Substitutions in a nanobody against HigB-2

The target is the toxin HigB-2 from Enterobacterales: MLHFIETPIFERWINDLLTPDEYQKFQAHLLTDPTAGPTISHTGGCRKIRWALPAKGKSGGIRVIYYYLTTDGEIHLLYAYPKSEQENLTDAQKAVMKKFAELIEAAK

The starting nanobody, numbered sequentially rather than by an antibody scheme, is: DVQLVESGGGLVQPGGSLRLSCAASGFTISDAVMSWFRQAPGKEREFIGAIYSRGGTTYYAVSEKGRFTISRDNSKNTLYLQMNSLRPEDTAVYYCAALTGWEEGGTTVLAEYWGQGTLVTVSS

This is the structural model for those sequences.
């Protein structure tokens, strides 16, 4: 059974970016295919998925960074940000995402 | 400005218990993924466990099942590691670590912080 685990950073951002109904729809989408977001190089296997807001079209989209731990069926939601903040993660952000991935792998 | 200070280490006999503390300053620990690691002489750093969410979800390395408990006291901004049934192979320097983020100029800065460590020696 798949389930979500959220970091405090993700929790803070997602509450500002999506309504509860929008977040539930995002979660449902990711549950149907946890590999939907392509992997991000230099993050130890973290993935990025784009999510459009229905009422606002593409200009209201967000990006979600997550790690799918296949052995335990866990989706670790690490970070979320609006498209307007940045296009891609910086090298420094990628390094921190890699540390999250390493932590998750070490806990298995 | 961010600082993690471990304390509570010392000499303990096999079978004993010890509680380690990690006092955090410069950020709120409930806003971070807080974790414990250890490193024995000549060995790689080993993950012990983490508190992962604001709701306090905990993860432990499989090898530490049942003996160690991670907790926090948000009012004291302090992370704890309760270690029971200690064995000589638990001898190591114990570190706390934080993965956190804050806003700076409209962009979230993500960072990793480590304490200096506290030595635990388990010996007869």
């Amino acid at each position: 059974m798949l389930h979500f685990i959220e970091t405090p950073i993700f929790e803070r951002w997602i509450n500002d970016l999506l309504t509860p109904d929008e977040y539930q729809k995002f979660q449902a989408h990711l549950l149907t295919d946890p590999t939907a977001g392509p992997t991000i190089s230099h993050t130890g296997g973290c993935r990025k998925i784009r999510w459009a807001l229905p009422a606002k079209g593409k200009s209201g989209g967000i990006r979600v960074i997550y790690y799918y731990l296949t052995t335990d069926g866990e989706i670790h939601l690490l970070y979320a940000y609006p498209k307007s903040e940045q296009e891609n993660l910086t090298d420094a952000q990628k390094a921190v995402m890699k540390k999250f991935a390493e932590l998750i792998e070490a806990a298995k | 400005d961010v600082q993690l200070v471990e304390s509570g280490g010392g000499l303990v006999q096999p079978g004993g218990s010890l509680r380690l503390s990690c006092a955090a300053s410069g950020f709120t620990i409930s806003d971070a993924v807080m974790s414990w690691f250890r490193q024995a002489p000549g060995k790689e750093r080993e993950f012990i466990g983490a508190i992962y969410s604001r709701g306090g979800t905990t993860y432990y390395a499989v090898s530490e099942k049942g003996r160690f408990t991670i907790s926090r006291d948000n009012s004291k901004n302090t992370l704890y590691l309760q270690m029971n049934s200690l064995r000589p192979e638990d001898t190591a320097v114990y570190y706390c670590a934080a993965l956190t983020g804050w806003e700076e100029g409209g962009t979230t800065v993500l960072a990793e912080y480590w304490g200096q460590g506290t030595l635990v020696t388990v010996s007869s």

All structures and binding changes here are computed by a model, not measured.

How is Gly101Ala+Thr108His predicted to compare with the starting design? The binder's Gly101 makes a backbone hydrogen bond to target Arg12. Its Thr108 touches and hydrogen-bonds to target Trp13 and Tyr79, with backbone hydrogen bonds to Glu85 and Gln93.

Prediction: It falls short, and the starting design remains the parent, the best design so far. The mutant cannot be placed reliably on the target, so no contacts explain the loss.

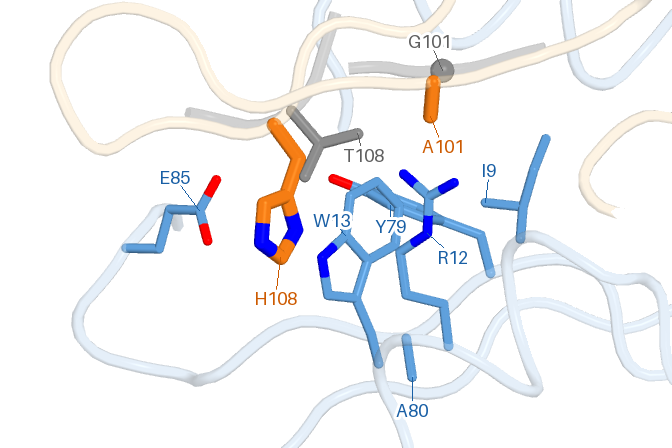
Thr108His and Gly101Ala near target Arg12, Trp13, Tyr79 and Glu85, with old side chains gray, new ones orange and target residues blue. In every panel, a dashed line is a polar contact in that particular model; the text counts only contacts that most of the models share.

Would Leu99Ile+Gly101Ala+Thr108His be worth keeping? This adds to the same pair a change at the binder's Leu99, in the CDR3 loop, which rests against target Lys99 and Phe100.

Prediction: Yes, modelled binding improves, and this becomes the parent. Ile99 contacts target Val96 and Phe100. Ala101 keeps the backbone bond and adds contact with target Ile9 and Trp13, while His108 lies against target Trp13 and hydrogen-bonds to Glu85. Only Leu99Ile separates this mutant from the previous one, so it makes the difference here. Isoleucine branches closer to the backbone, which may suit this hydrophobic helix face.

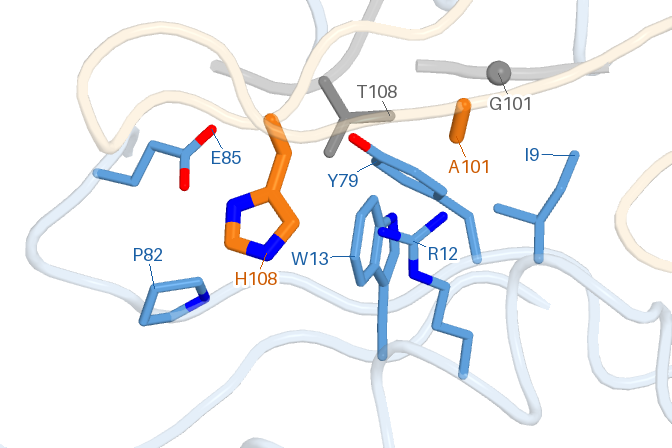
Thr108His and Gly101Ala with target Ile9, Arg12, Trp13 and Glu85.

Is Ile99Leu+His108Ile predicted to bind more strongly? In the parent, Ile99 meets target Val96 and Phe100, and His108 meets target Trp13 and Glu85.

Prediction: No, it is expected to bind far more weakly, and is dropped. No dependable pose emerges. Isoleucine's side chain cannot hydrogen-bond as histidine's does, but this mutant cannot separate the two substitutions.

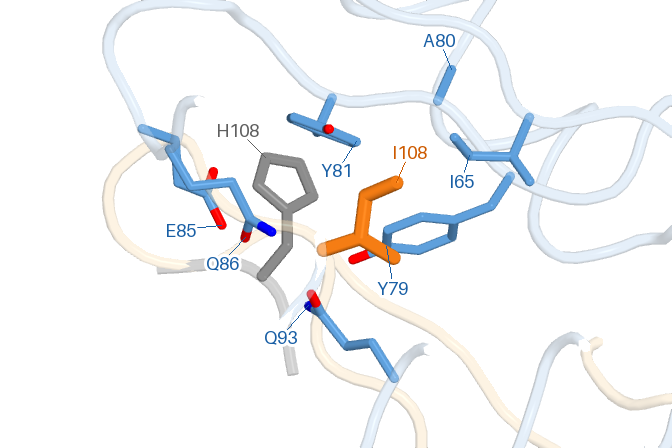
His108Ile laid onto the parent's pose, near target Tyr79, Glu85 and Gln93.

Does Ser53Asp+Val109Ile make a better or a worse binder in the model? The binder's Ser53, in CDR2, only grazes target Glu6 and Pro8, and its Val109, in CDR3, has no consistent target contact.

Prediction: A better binder by computation, and the new parent. Asp53 stays just as peripheral, and Ile109 finds no lasting partner. The neighbouring binder residue Leu110 gains contact with target Gln93, but the substituted residues' own contacts do not explain the improvement.

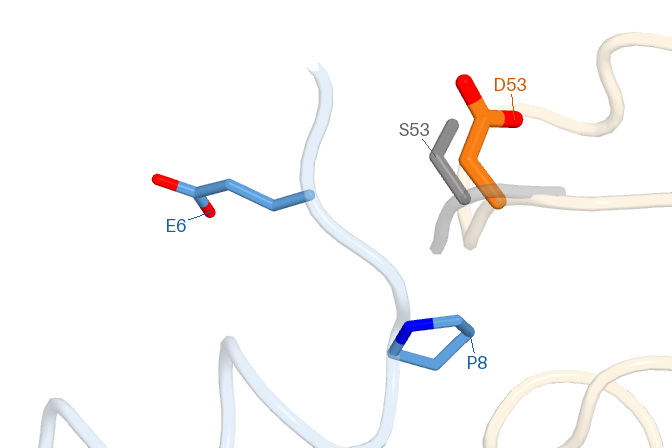
Ser53Asp beside target Glu6 and Pro8.

Should we expect Tyr52Phe+Glu112His to bind better or worse than the parent? The binder's Tyr52, in CDR2, sits against target Ile5, Thr7, His76 and Ile104, and hydrogen-bonds to His76. Its Glu112, in CDR3, touches target Lys99.

Prediction: Worse; computed binding drops, and the parent stays. Phe52 contacts target Leu103 and Ile104 and loses the His76 bond, while His112 still touches target Lys99. Either the missing hydroxyl or the missing negative charge beside the lysine could be responsible.

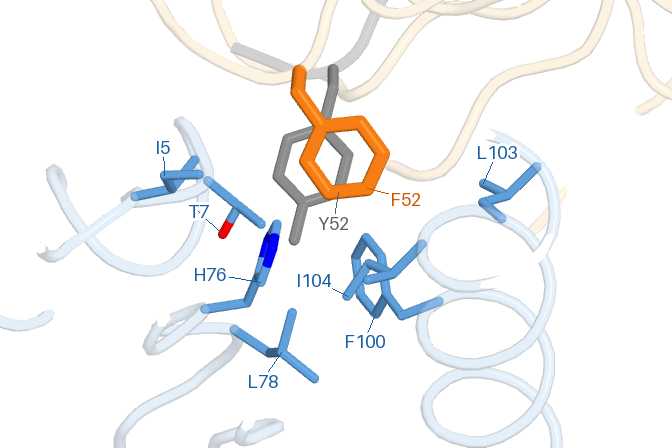
Tyr52Phe among target Ile5, Thr7, His76, Leu103 and Ile104.

How does Trp102Tyr+Glu103Arg stack up against the parent? Both positions lie in CDR3, where Trp102 brushes target Arg12 and Trp13, and Glu103 scarcely reaches target Trp13.

Prediction: Ahead of it in modelled binding, so both are carried forward. Tyr102 remains marginal, but Arg103 lies against target Trp13 and forms a salt bridge with Asp16. The binder's His108 also gains a hydrogen bond to that aspartate. Replacing a negative charge with a positive one near an acid is a plausible cause, though it is not tested alone.

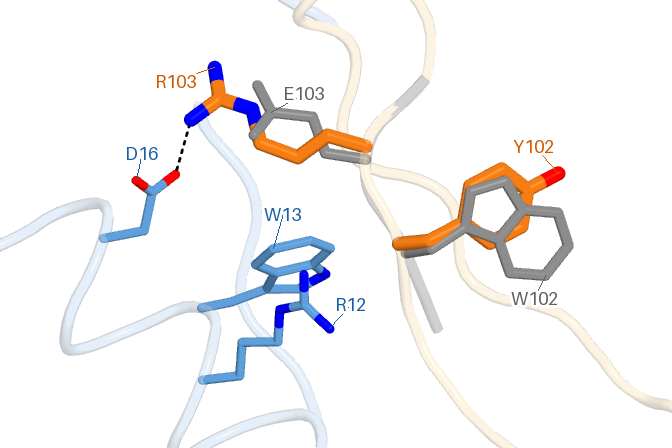
Glu103Arg and Trp102Tyr with target Arg12, Trp13 and Asp16.

How does Thr57Arg compare with the parent in predicted affinity? The binder's Thr57, in CDR2, makes no sustained contact with the target.

Prediction: It outperforms the parent in the model and replaces it. Arg57 reaches Ile5 on a target strand. Arginine has a long hydrocarbon stem beneath its charged tip, and the gain probably reflects that reach, since no new salt bridge appears.

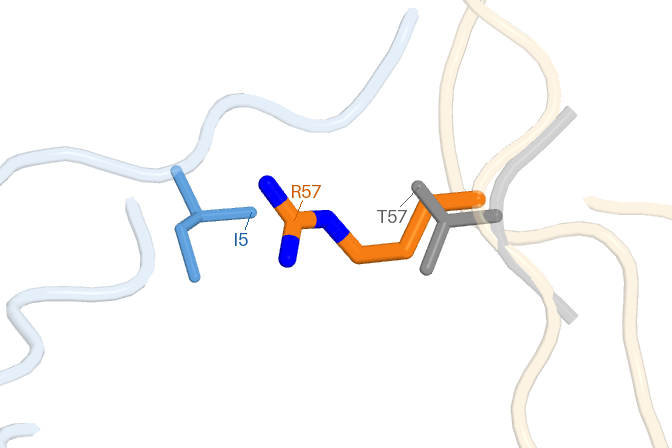
Thr57Arg next to target Ile5.

Would Thr100Leu+Leu110Phe+Glu112Asp be worth adopting? In the binder's CDR3, Thr100 skims target Ile9, Leu110 nestles among target Ile9, Tyr79, Gln93 and Val96, and Glu112 forms a salt bridge with target Lys99.

Prediction: No, computed binding declines sharply, and the parent stands. Without a trustworthy pose, the cause is uncertain. Phenylalanine may be too bulky for the leucine's site, or aspartate too short for the bridge, and Thr100Leu may also contribute.

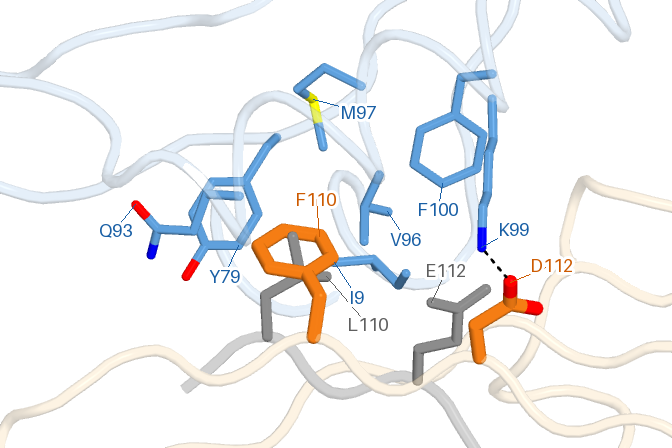
Leu110Phe and Glu112Asp with target Ile9, Tyr79, Gln93, Val96 and Lys99.

Is Ala50Asn predicted to strengthen binding? The binder's Ala50, in CDR2, sets its methyl group against target Leu103.

Prediction: No, modelled binding is much weaker, and alanine stays. Asn50 hardly meets target Leu103, and the binder's Tyr52 and Tyr59 lose that residue too, although its Phe37 picks it up. A larger, polar side chain probably disturbs this close hydrophobic fit.

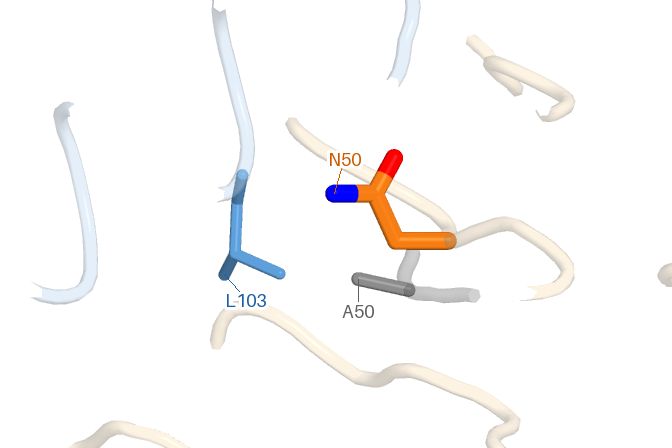
Ala50Asn beside target Leu103.

Does Ile99Leu alone give a better or a worse predicted binder? The parent's Ile99 now touches target Ile9, Val96 and Phe100.

Prediction: A far worse one in the model, so isoleucine is retained. Of those target partners, Leu99 keeps only Phe100. The two side chains are isomers with similar hydrophobicity, which points to shape as the reason and agrees with the earlier benefit of Leu99Ile.

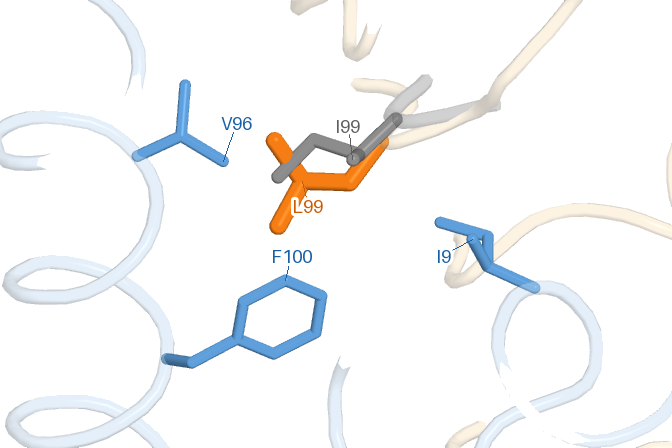
Ile99Leu with target Ile9, Val96 and Phe100.

Is His108Ile expected to bind better or worse than the parent? The binder's His108 contacts target Trp13, Pro82 and Glu85, hydrogen-bonds to Asp16 and Glu85, and has a backbone bond to Glu85 as well.

Prediction: Much worse; computed binding drops steeply, and histidine stays. Ile108 rests on target Trp13 and Tyr79 with a backbone bond to Gln93, but the bonds to both acids vanish. Hydrophobic contact apparently cannot replace those polar links.

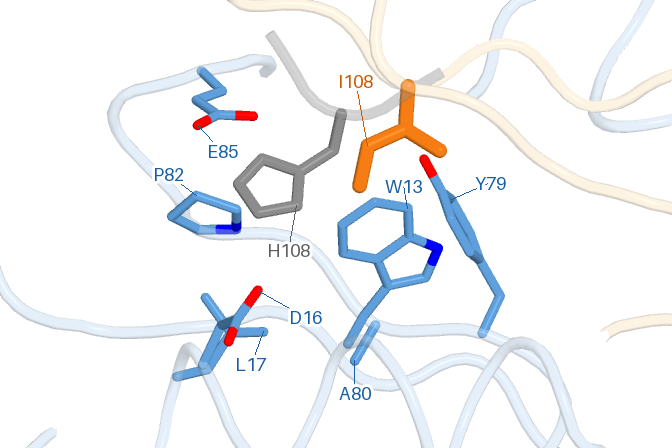
His108Ile among target Trp13, Asp16, Tyr79, Pro82 and Glu85.

Where does His108Ile+Leu110Met stand against the parent? The binder's His108 links target Asp16 and Glu85, while its Leu110 fills the space between target Ile9, Tyr79, Gln93 and Val96.

Prediction: Far behind in modelled binding, and it is discarded. Ile108 again lacks the bonds to the acids. Met110 keeps target Tyr79 and Val96 but trades Ile9 and Gln93 for Met97. His108Ile is already costly alone, so all we learn about methionine is that it does not rescue the loss.

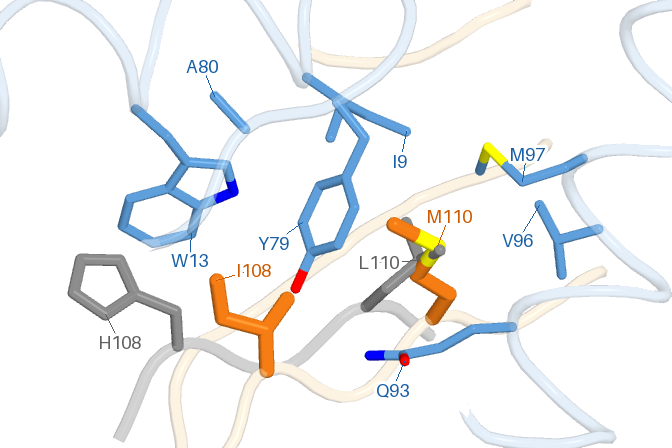
His108Ile and Leu110Met with target Trp13, Tyr79, Gln93, Val96 and Met97.

How does the predicted affinity of Arg57Thr+Ile99Leu compare with the parent's? Both restore starting residues, replacing Arg57 on target Ile5 and Ile99 on target Ile9, Val96 and Phe100.

Prediction: It falls far short in the model, leaving the parent unchanged. Thr57 loses hold of target Ile5, and Leu99 contacts target Lys99 and Phe100 but neither Ile9 nor Val96. Both losses fit the single substitutions at these positions.

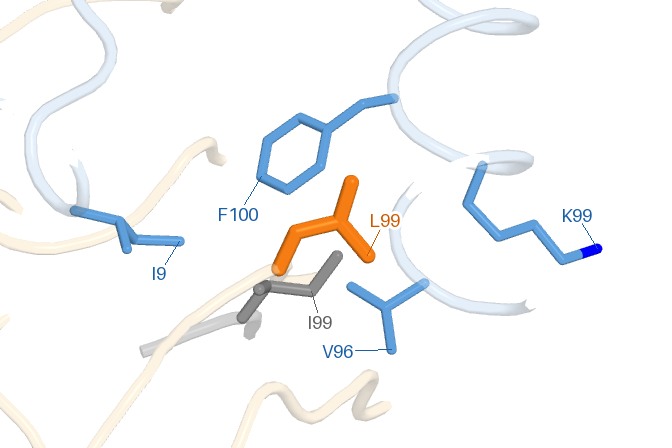
Ile99Leu near target Ile9, Val96, Lys99 and Phe100.

Would Ser30Tyr be worth keeping? The binder's Ser30, in CDR1, makes only glancing contact with target Pro8.

Prediction: Yes, computed binding improves, and this becomes the parent. Tyr30 is still only at the fringe of target Pro8. The binder's Arg54 gains contact with that proline, while its Ile99 loses target Ile9. These shifts offer no clear explanation for the gain.

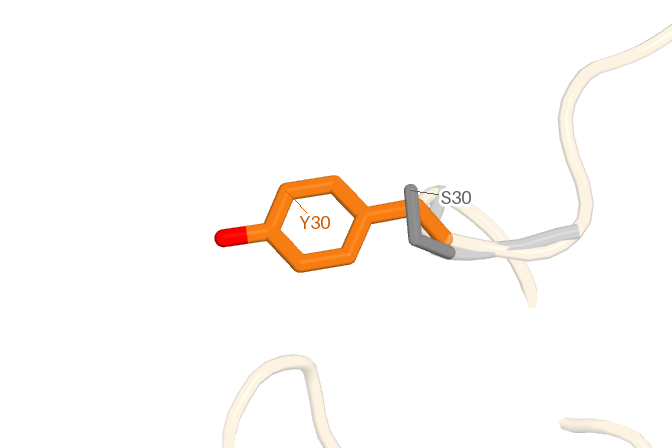
Ser30Tyr, with no target residue close enough to be drawn.

Is Ala50Leu+Arg57Lys predicted to bind more tightly? In the parent's CDR2, Ala50 touches target Leu103 and Arg57 touches target Ile5.

Prediction: No, it is expected to bind far more weakly, and is set aside. Leu50 still contacts target Leu103, while Lys57 nearly loses target Ile5. Together with Ala50Asn, this suggests that position 50 has little room even for a hydrophobic residue, though the lysine may share the blame.

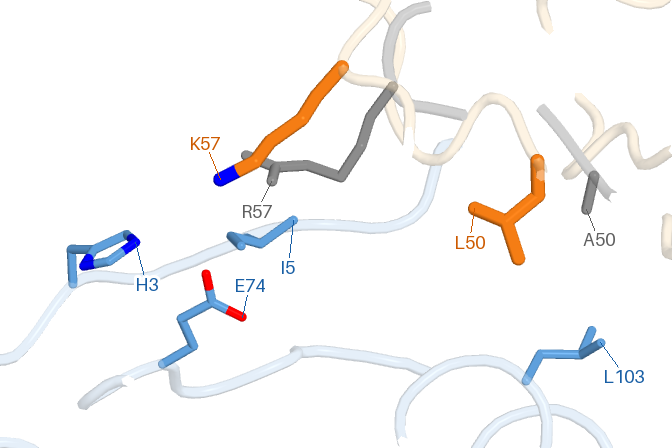
Ala50Leu and Arg57Lys with target His3, Ile5, Glu74 and Leu103.

Does Arg54Leu+Ala101Leu+Glu112Gln make the modelled binder better or worse? The binder's Arg54, in CDR2, touches target Pro8 and forms a salt bridge with Glu11. Its Ala101 fits against target Ile9 and Trp13 with a backbone bond to Arg12, and its Glu112 pairs with target Lys99.

Prediction: Far worse by computation, so the parent is kept. The model settles on no reliable arrangement. Removing the charges behind both salt bridges could hurt, as could crowding at position 101, but these effects cannot be separated.

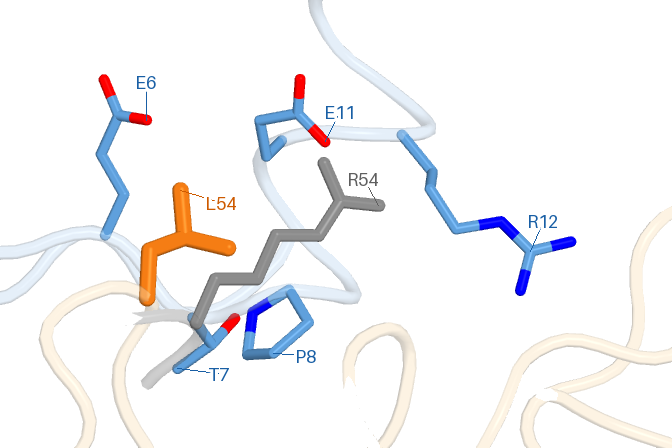
Arg54Leu near target Pro8, Glu11 and Arg12.

The best design overall carries Ser30Tyr+Ser53Asp+Thr57Arg+Leu99Ile+Gly101Ala+Trp102Tyr+Glu103Arg+Thr108His+Val109Ile. It is predicted to bind far better than the start, with a confidently modelled interface.

Its sequence is: DVQLVESGGGLVQPGGSLRLSCAASGFTIYDAVMSWFRQAPGKEREFIGAIYDRGGRTYYAVSEKGRFTISRDNSKNTLYLQMNSLRPEDTAVYYCAAITAYREGGTHILAEYWGQGTLVTVSS

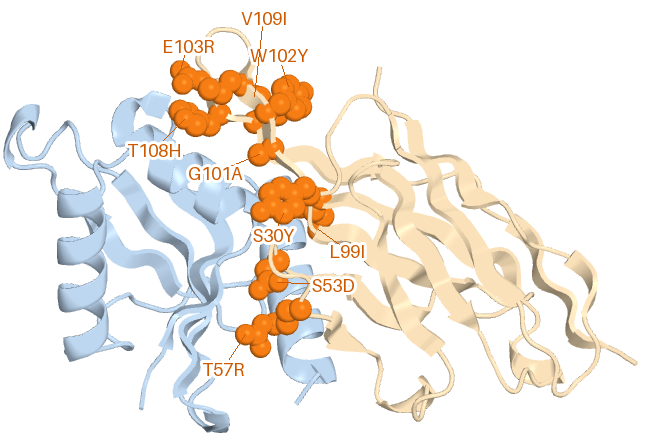
The whole final complex, with the target pale blue, the binder pale orange and side chains that differ from the start as orange spheres.

Against HigB-2, the predictions favor closely fitted hydrophobic side chains along the target helix bearing Val96, Phe100 and Leu103, supported by polar contacts nearby. The clearest evidence comes from single substitutions. These favor isoleucine at binder position 99 against target Val96 and Phe100, a small alanine at 50 against target Leu103, a hydrogen-bonding histidine at 108 between target Asp16 and Glu85, and a long arginine at 57 reaching target Ile5. Tyrosine at binder position 30 also helps, for unclear reasons.

With less certainty, because they change only in combinations, the predictions favor the binder's Tyr52 for its bond to target His76, a compact Ala101 beside target Ile9 and Trp13, and Leu110 between target Tyr79 and Val96. The same caution applies to complementary charges, with binder Arg54, Arg103 and Glu112 facing target Glu11, Asp16 and Lys99 respectively. The changes to avoid in this model are leucine at binder position 99, a larger residue at 50, a purely hydrophobic one at 108, and combinations that add bulk to CDR3 while disturbing the salt bridges.